A binder for this site on a DUF982 domain-containing protein from Phyllobacterium has to cover greasy, aromatic helical surface without stranding the charges scattered across it. Burying a carboxylate or an amine costs it its water, so the binder must supply polar partners as well as a close fit.

Target sequence: MRDLPFPYVTIETEQLGGTRNISSVEEAADFLEMYWPIKKGEKFVEAKQACIEALEGKIMCTAARSAFIEAAKEADIYVAEKRL

Starting antibody Fv: VH: EVQLVESGPALVKPTQTLTLTCSFSGFSLDDKHHPISWIRQPPGKALEWLALINQFPDGDYITYSSSLKTRLTISKDTSKSQVVLTMTNMDPVDTATYYCARIDFFTKTMVSPIGLWGRGTLVTVSS VL: QPVLTQPPSASGTPGQRVTISCSGSSSNIGINGVSWYQQVPGTAPKLLIYGNNKRPSGVPDRFSGSKSATSASLAISGLQSEDEADYYCAAQDDSLGAWGVFGGGTKLTVL

Nothing here was measured at the bench: structures and outcomes alike came from a predictive model. H: and L: mark the antibody's heavy and light chains, each numbered sequentially, and residues without a prefix belong to the target.

At the start, H:Phe56 and H:Tyr61 of CDR-H2 lay against Phe31 and Tyr35. In CDR-H3, H:Phe105 covered Ala29, Asp30 and Glu33, while H:Met110 reached Ala29, Lys48 and Ile52. This was the first working design, the running best on which each mutant was built and against which it was judged.

H:Lys108→Arg with H:Met110→Val, both in CDR-H3, ranked far worse. The lysine had only grazed Ile52, Leu55 and Glu56, whereas the methionine was well packed. Shorter, branched valine may have filled that space poorly, but the mutant had no reliable pose to inspect.

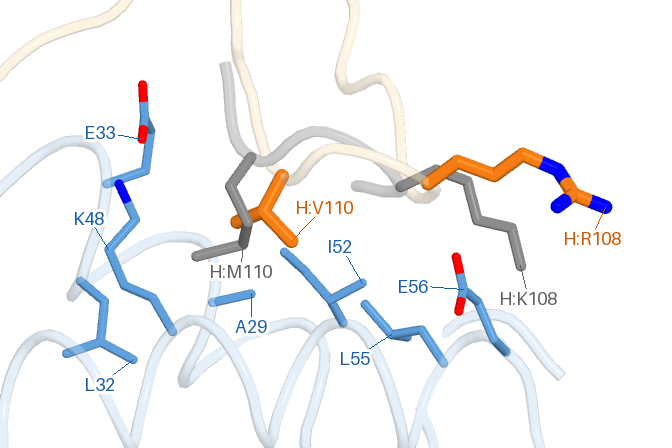
H:Met110→Val and H:Lys108→Arg near Ala29, Lys48, Ile52 and Glu56, with old side chains gray, new ones orange and target residues blue. Each close-up shows one of several predicted models, with close polar atoms joined by dashes; the discussion ignores those that don't recur across predictions.

H:Asn54→Ser and H:Phe56→Tyr in CDR-H2 made a poorer predicted binder. The asparagine had hydrogen-bonded to Asp30 and Tyr35, and the phenylalanine had rested on Arg20, Phe31 and Tyr35. Serine's shorter reach or tyrosine's extra hydroxyl could have been responsible; the new placement was too uncertain to say.

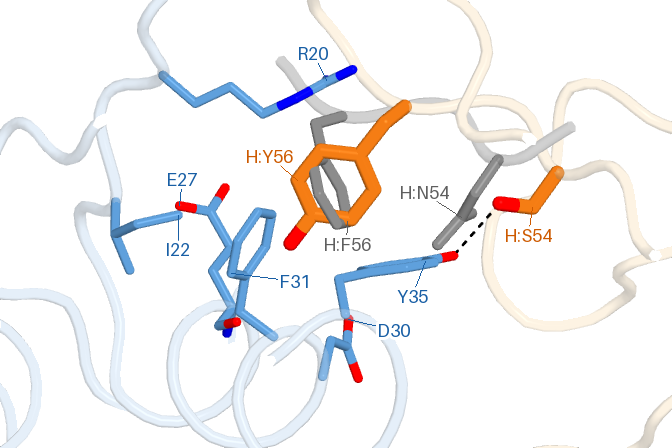
H:Phe56→Tyr and H:Asn54→Ser beside Arg20, Asp30, Phe31 and Tyr35.

Combining H:Lys108→Arg, H:Thr109→Gln and L:Gly97→Lys ranked better. H:Arg108 still only skimmed the target and position 109 stayed clear, but the CDR-L3 lysine formed a salt bridge with Glu14, where glycine had offered nothing. H:Lys32 also paired with Glu26. Charge matching plausibly helped, though no mutation was tested alone. All three entered the working design.

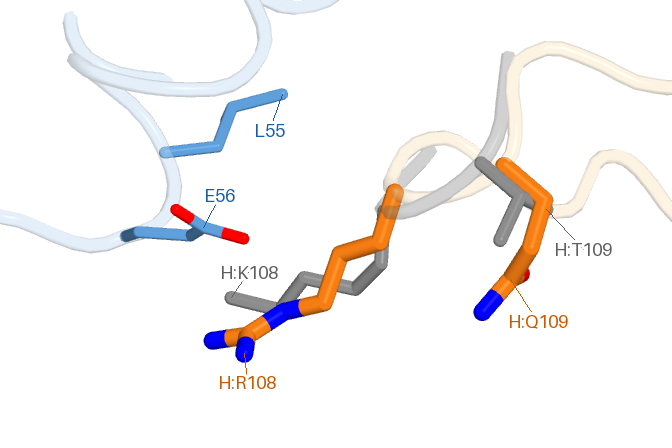
H:Lys108→Arg and H:Thr109→Gln, with Leu55 and Glu56.

H:Lys32→Tyr, H:His33→Lys and H:Met110→Glu together ranked far worse. In CDR-H1, the original lysine had formed salt bridges with Asp3 and Glu26, and the histidine had hydrogen-bonded to Glu26 and Asp30. No dependable pose emerged. Losing those pairings, or bringing a carboxylate to methionine's place beside Glu33 and Ile52, could have been costly.

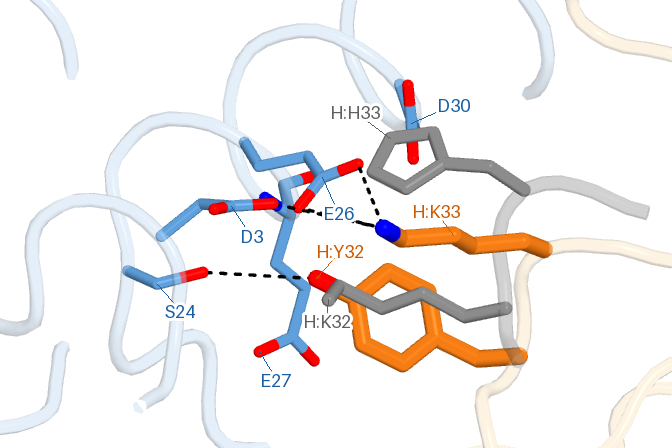
H:Lys32→Tyr and H:His33→Lys near Asp3, Glu26 and Asp30.

L:Ile31→Val with L:Trp99→Tyr gave a better predicted binder, and both were kept. Neither residue at CDR-L1 position 31 made steady contact here. In CDR-L3, tyrosine settled against Met34, which tryptophan had only brushed, suggesting that the smaller ring fitted more comfortably. H:Asp58 gained packing on Arg20 and Asn21, while H:Lys32 let go of Glu26.

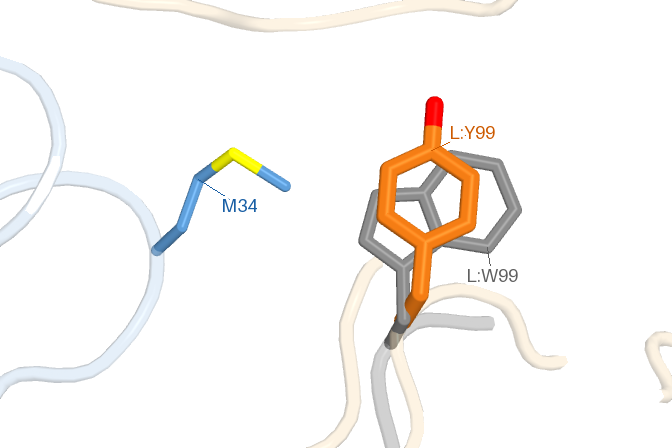
L:Trp99→Tyr next to Met34.

The CDR-H1 pair H:Lys32→Pro and H:His33→Arg ranked far worse. Position 32 made no steady contact either way. Histidine had packed on Arg2 and hydrogen-bonded to Asp30, which arginine scarcely reached, and H:Asn54 lost its bond to Asp30 too. The polar network around that aspartate appeared to have loosened.

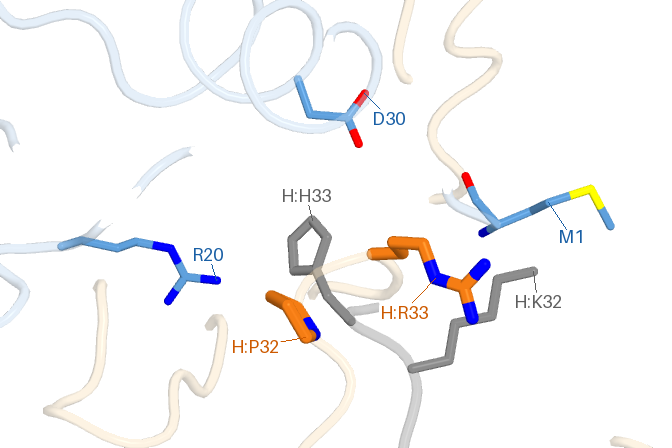
H:His33→Arg and H:Lys32→Pro with Met1, Arg20 and Asp30, the old binder overlaid on the new pose.

H:His33→Arg alongside H:Met110→Val was a much poorer predicted binder. Arginine lay on Glu26 without histidine's bond to Asp30. Valine kept the same neighbors as methionine, so the contacts explained little at that position.

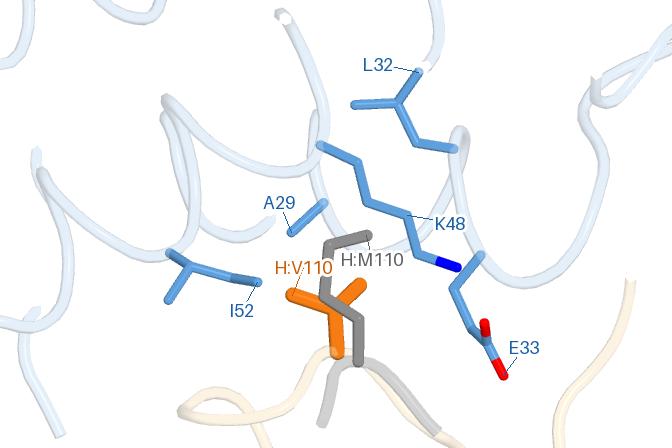
H:Met110→Val among Ala29, Glu33, Lys48 and Ile52.

With H:His33→Arg, H:Gln55→Lys and H:Met110→Ile, the mutant ranked far worse. This time arginine formed salt bridges with Glu26 and Asp30. However, CDR-H2 position 55 lost its backbone hydrogen bond to Arg2, isoleucine traded Glu33 for Cys51, and H:Thr107 left Leu55. New salt bridges alone did not guarantee improvement.

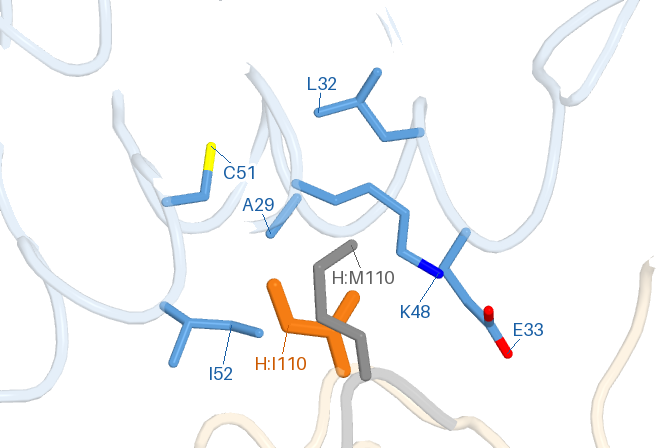
H:Met110→Ile among Ala29, Lys48, Cys51 and Ile52.

H:His33→Arg with H:Pro35→Gln also ranked far worse. The proline had no steady contact in the working design, but its rigid ring may have shaped CDR-H1. Without a trustworthy pose, that could not be separated from losing histidine's bond to Asp30.

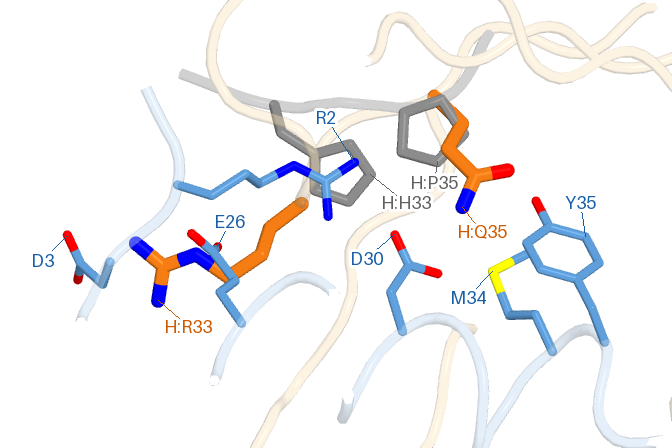
H:His33→Arg and H:Pro35→Gln near Asp30 and Met34, the mutant overlaid on the earlier pose.

A much poorer predicted binder came from H:Asp60→Thr and H:Ser112→Ala. The CDR-H2 aspartate had bonded to Arg20 through its backbone, and the CDR-H3 serine had touched Met34. The mutant could not be placed confidently. Alanine lacks the hydroxyl that had bonded to Glu33 in the starting design, one possible cost.

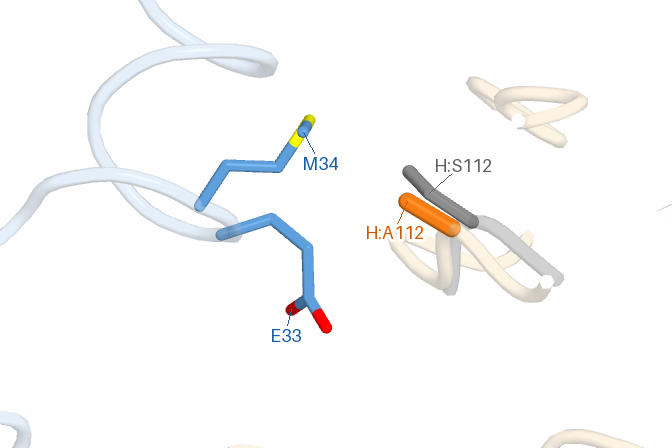
H:Ser112→Ala beside Glu33 and Met34.

H:Leu52→Ile, H:Phe56→Asn and L:Asp94→Gly ranked worse. Position 52 remained marginal, but the pose shifted. Asparagine offered a hydrogen bond to Arg20 in place of broad ring packing on Phe31, Tyr35 and their neighbors, and glycine surrendered CDR-L3's salt bridge with Lys39. Both losses probably mattered.

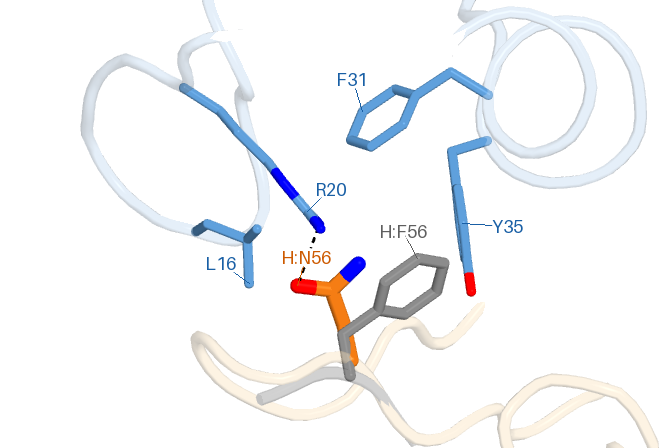
H:Phe56→Asn with Arg20, Phe31 and Tyr35, the old binder overlaid on the new pose.

H:Arg108→Asn with the reversion L:Tyr99→Trp ranked far worse. In the working design, the arginine had by now formed a salt bridge with Glu56; short, neutral asparagine made no steady contact. Tryptophan again only grazed Met34. Either change could account for the decline.

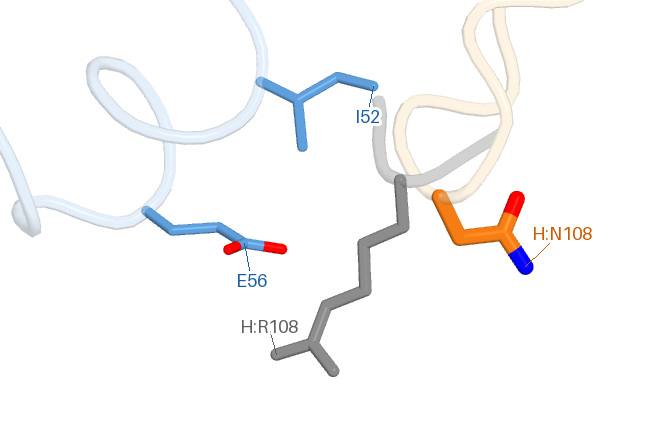
H:Arg108→Asn near Ile52 and Glu56.

Introducing H:Ser112→His, L:Gln92→Arg and L:Asp94→Ser produced a much poorer predicted binder. Histidine added a bond to Asp30, and the CDR-L3 arginine kept glutamine's hold on Met34 while pairing with Glu33. Yet it also came close to Lys39, just as serine removed that lysine's acidic partner. Repulsion may have outweighed the gains.

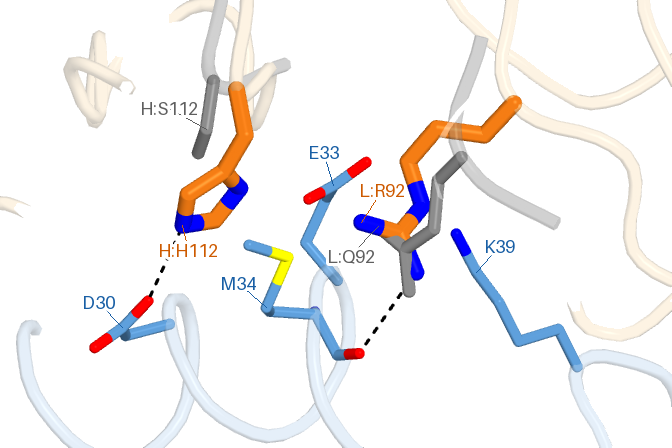
L:Gln92→Arg and H:Ser112→His around Asp30, Glu33, Met34 and Lys39.

H:Val111→Asp, L:Lys97→Asn and L:Tyr99→Arg ranked far worse. The valine had sat at the edge of Glu33, the lysine had paired with Glu14, and the tyrosine had covered Met34. No convincing pose resulted, but acid beside acid, a lost ion pair and charge against methionine were all plausible penalties.

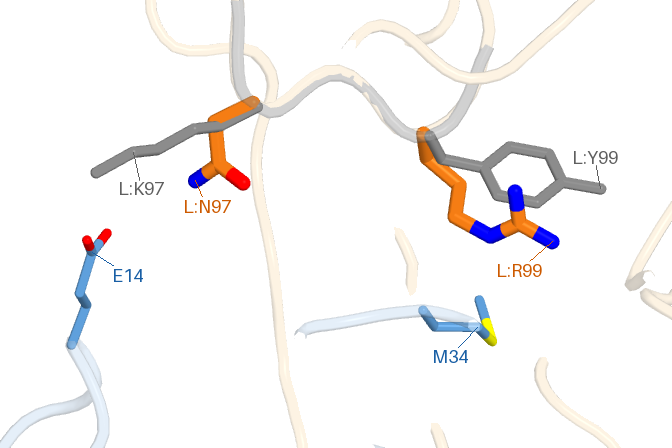
L:Tyr99→Arg and L:Lys97→Asn with Met34 and Glu14, the mutant overlaid on the earlier pose.

The set H:Asn54→Ser, H:Gln55→Lys and H:Met110→Val was a much poorer predicted binder, with an unresolved pose. It altered asparagine's bonding to Arg2, Asp30 and Tyr35, the neighboring backbone link to Arg2, and methionine's packing all at once, so blame could not be assigned.

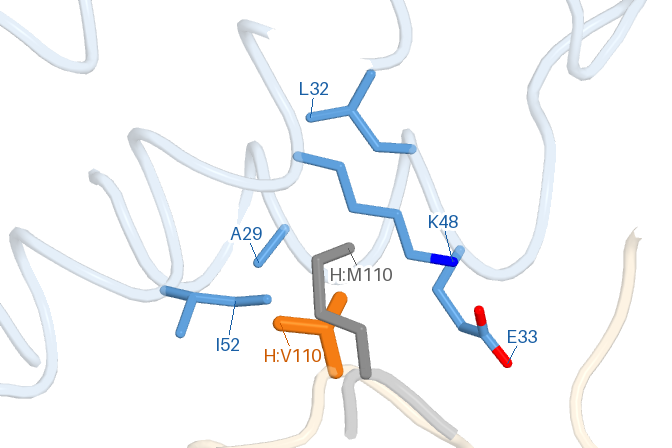
H:Met110→Val near Ala29, Glu33, Lys48 and Ile52.

H:His33→Arg with H:Asn54→Pro ranked about the same and was not adopted. Arginine made no steady contact, and proline replaced asparagine's hydrogen bonds with packing on Tyr35. In the shifted pose, H:Phe56 gained Arg20 and H:Asp60 bonded to Thr13. This rearrangement may have compensated, so arginine at position 33 was not invariably accompanied by a loss.

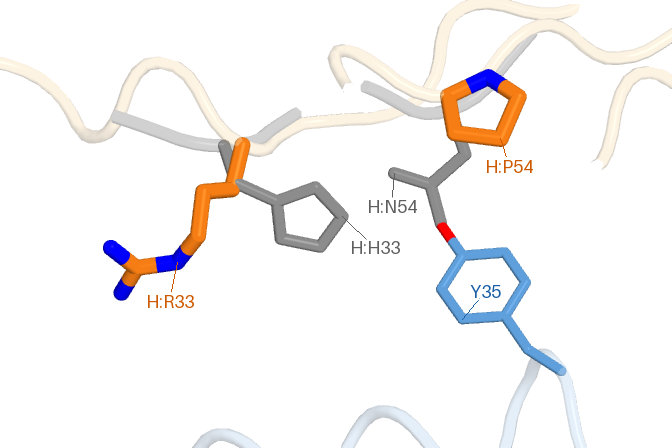
H:His33→Arg and H:Asn54→Pro with Tyr35, the old binder overlaid on the new pose.

H:Gln55→Lys, H:Arg108→Gly and H:Met110→Val ranked far worse. The original residues had held Arg2, Glu56 and the patch around Ile52, respectively. The mutant lacked a credible pose, perhaps because CDR-H3 lost both a salt bridge and side-chain bulk.

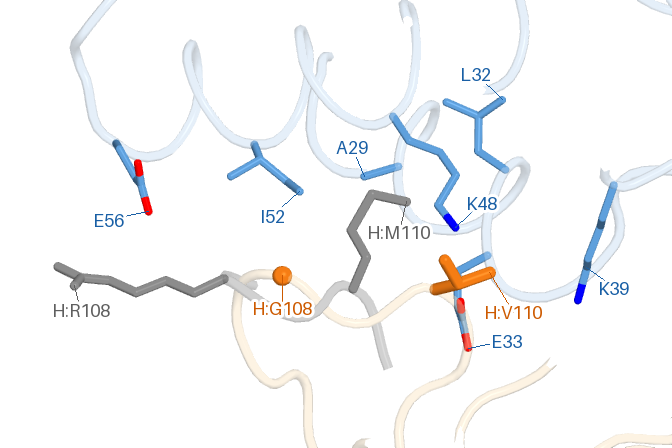
H:Met110→Val and H:Arg108→Gly near Ala29, Ile52 and Glu56, the mutant overlaid on the earlier pose.

H:Thr107→Ile with H:Pro113→Tyr, both in CDR-H3, ranked better and became the working design. Threonine had touched only Leu55, whereas isoleucine also reached Glu26 and Ala29. Larger and nonpolar, it seemed to fill this surface more completely. Position 113 stayed off the target, although replacing proline could have helped by reshaping the loop.

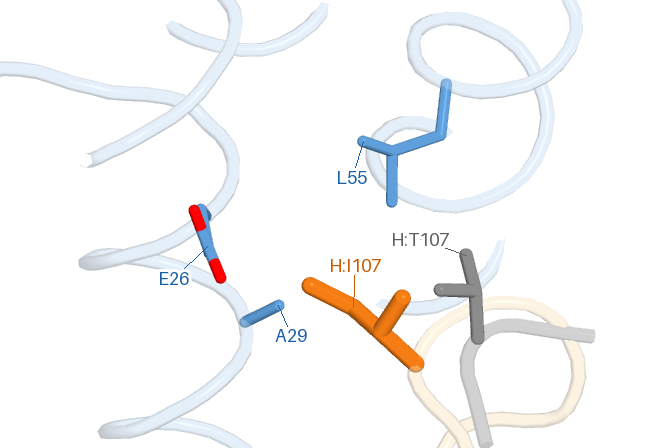
H:Thr107→Ile against Glu26, Ala29 and Leu55.

That design was the best overall, ranking far better than the start, with a confidently predicted interface. It carried H:Ile107, H:Arg108, H:Gln109, H:Tyr113, L:Val31, L:Lys97 and L:Tyr99.

Final sequence: VH: EVQLVESGPALVKPTQTLTLTCSFSGFSLDDKHHPISWIRQPPGKALEWLALINQFPDGDYITYSSSLKTRLTISKDTSKSQVVLTMTNMDPVDTATYYCARIDFFIRQMVSYIGLWGRGTLVTVSS VL: QPVLTQPPSASGTPGQRVTISCSGSSSNIGVNGVSWYQQVPGTAPKLLIYGNNKRPSGVPDRFSGSKSATSASLAISGLQSEDEADYYCAAQDDSLKAYGVFGGGTKLTVL

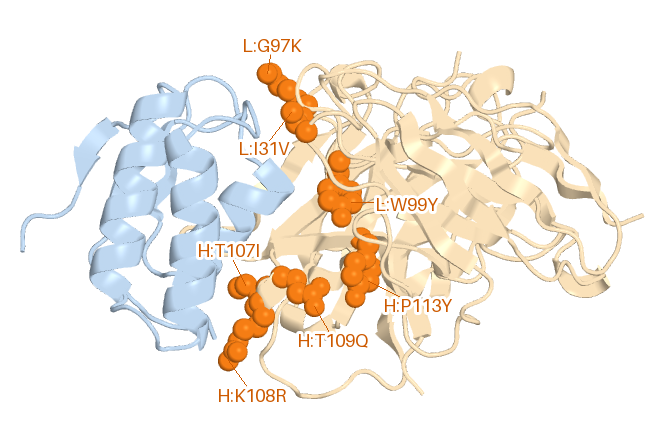
The final complex, target pale blue and binder pale orange, with side chains that differ from the start shown as orange spheres.

The predictions favored a nonpolar center: aromatic rings at H:56 and H:61 over Phe31 and Tyr35, H:Phe105 across Ala29 to Met34, isoleucine at H:107 against Leu55, and tyrosine at L:99 on Met34. Every mutant that replaced H:Met110 fared far worse, although each carried other mutations.

Around that center, they favored matched polar groups: H:Ser112 and L:Gln92 for Glu33, the CDR-H2 backbone for Arg20, an acid at L:94 for Lys39, and basic residues at L:97 and H:108 toward Glu14 and Glu56, though these last two salt bridges did not persist in the final model. They argued against shrinking the nonpolar anchors, placing positive charge beside Lys39, or assuming that an acidic neighborhood makes arginine a safe replacement for H:His33.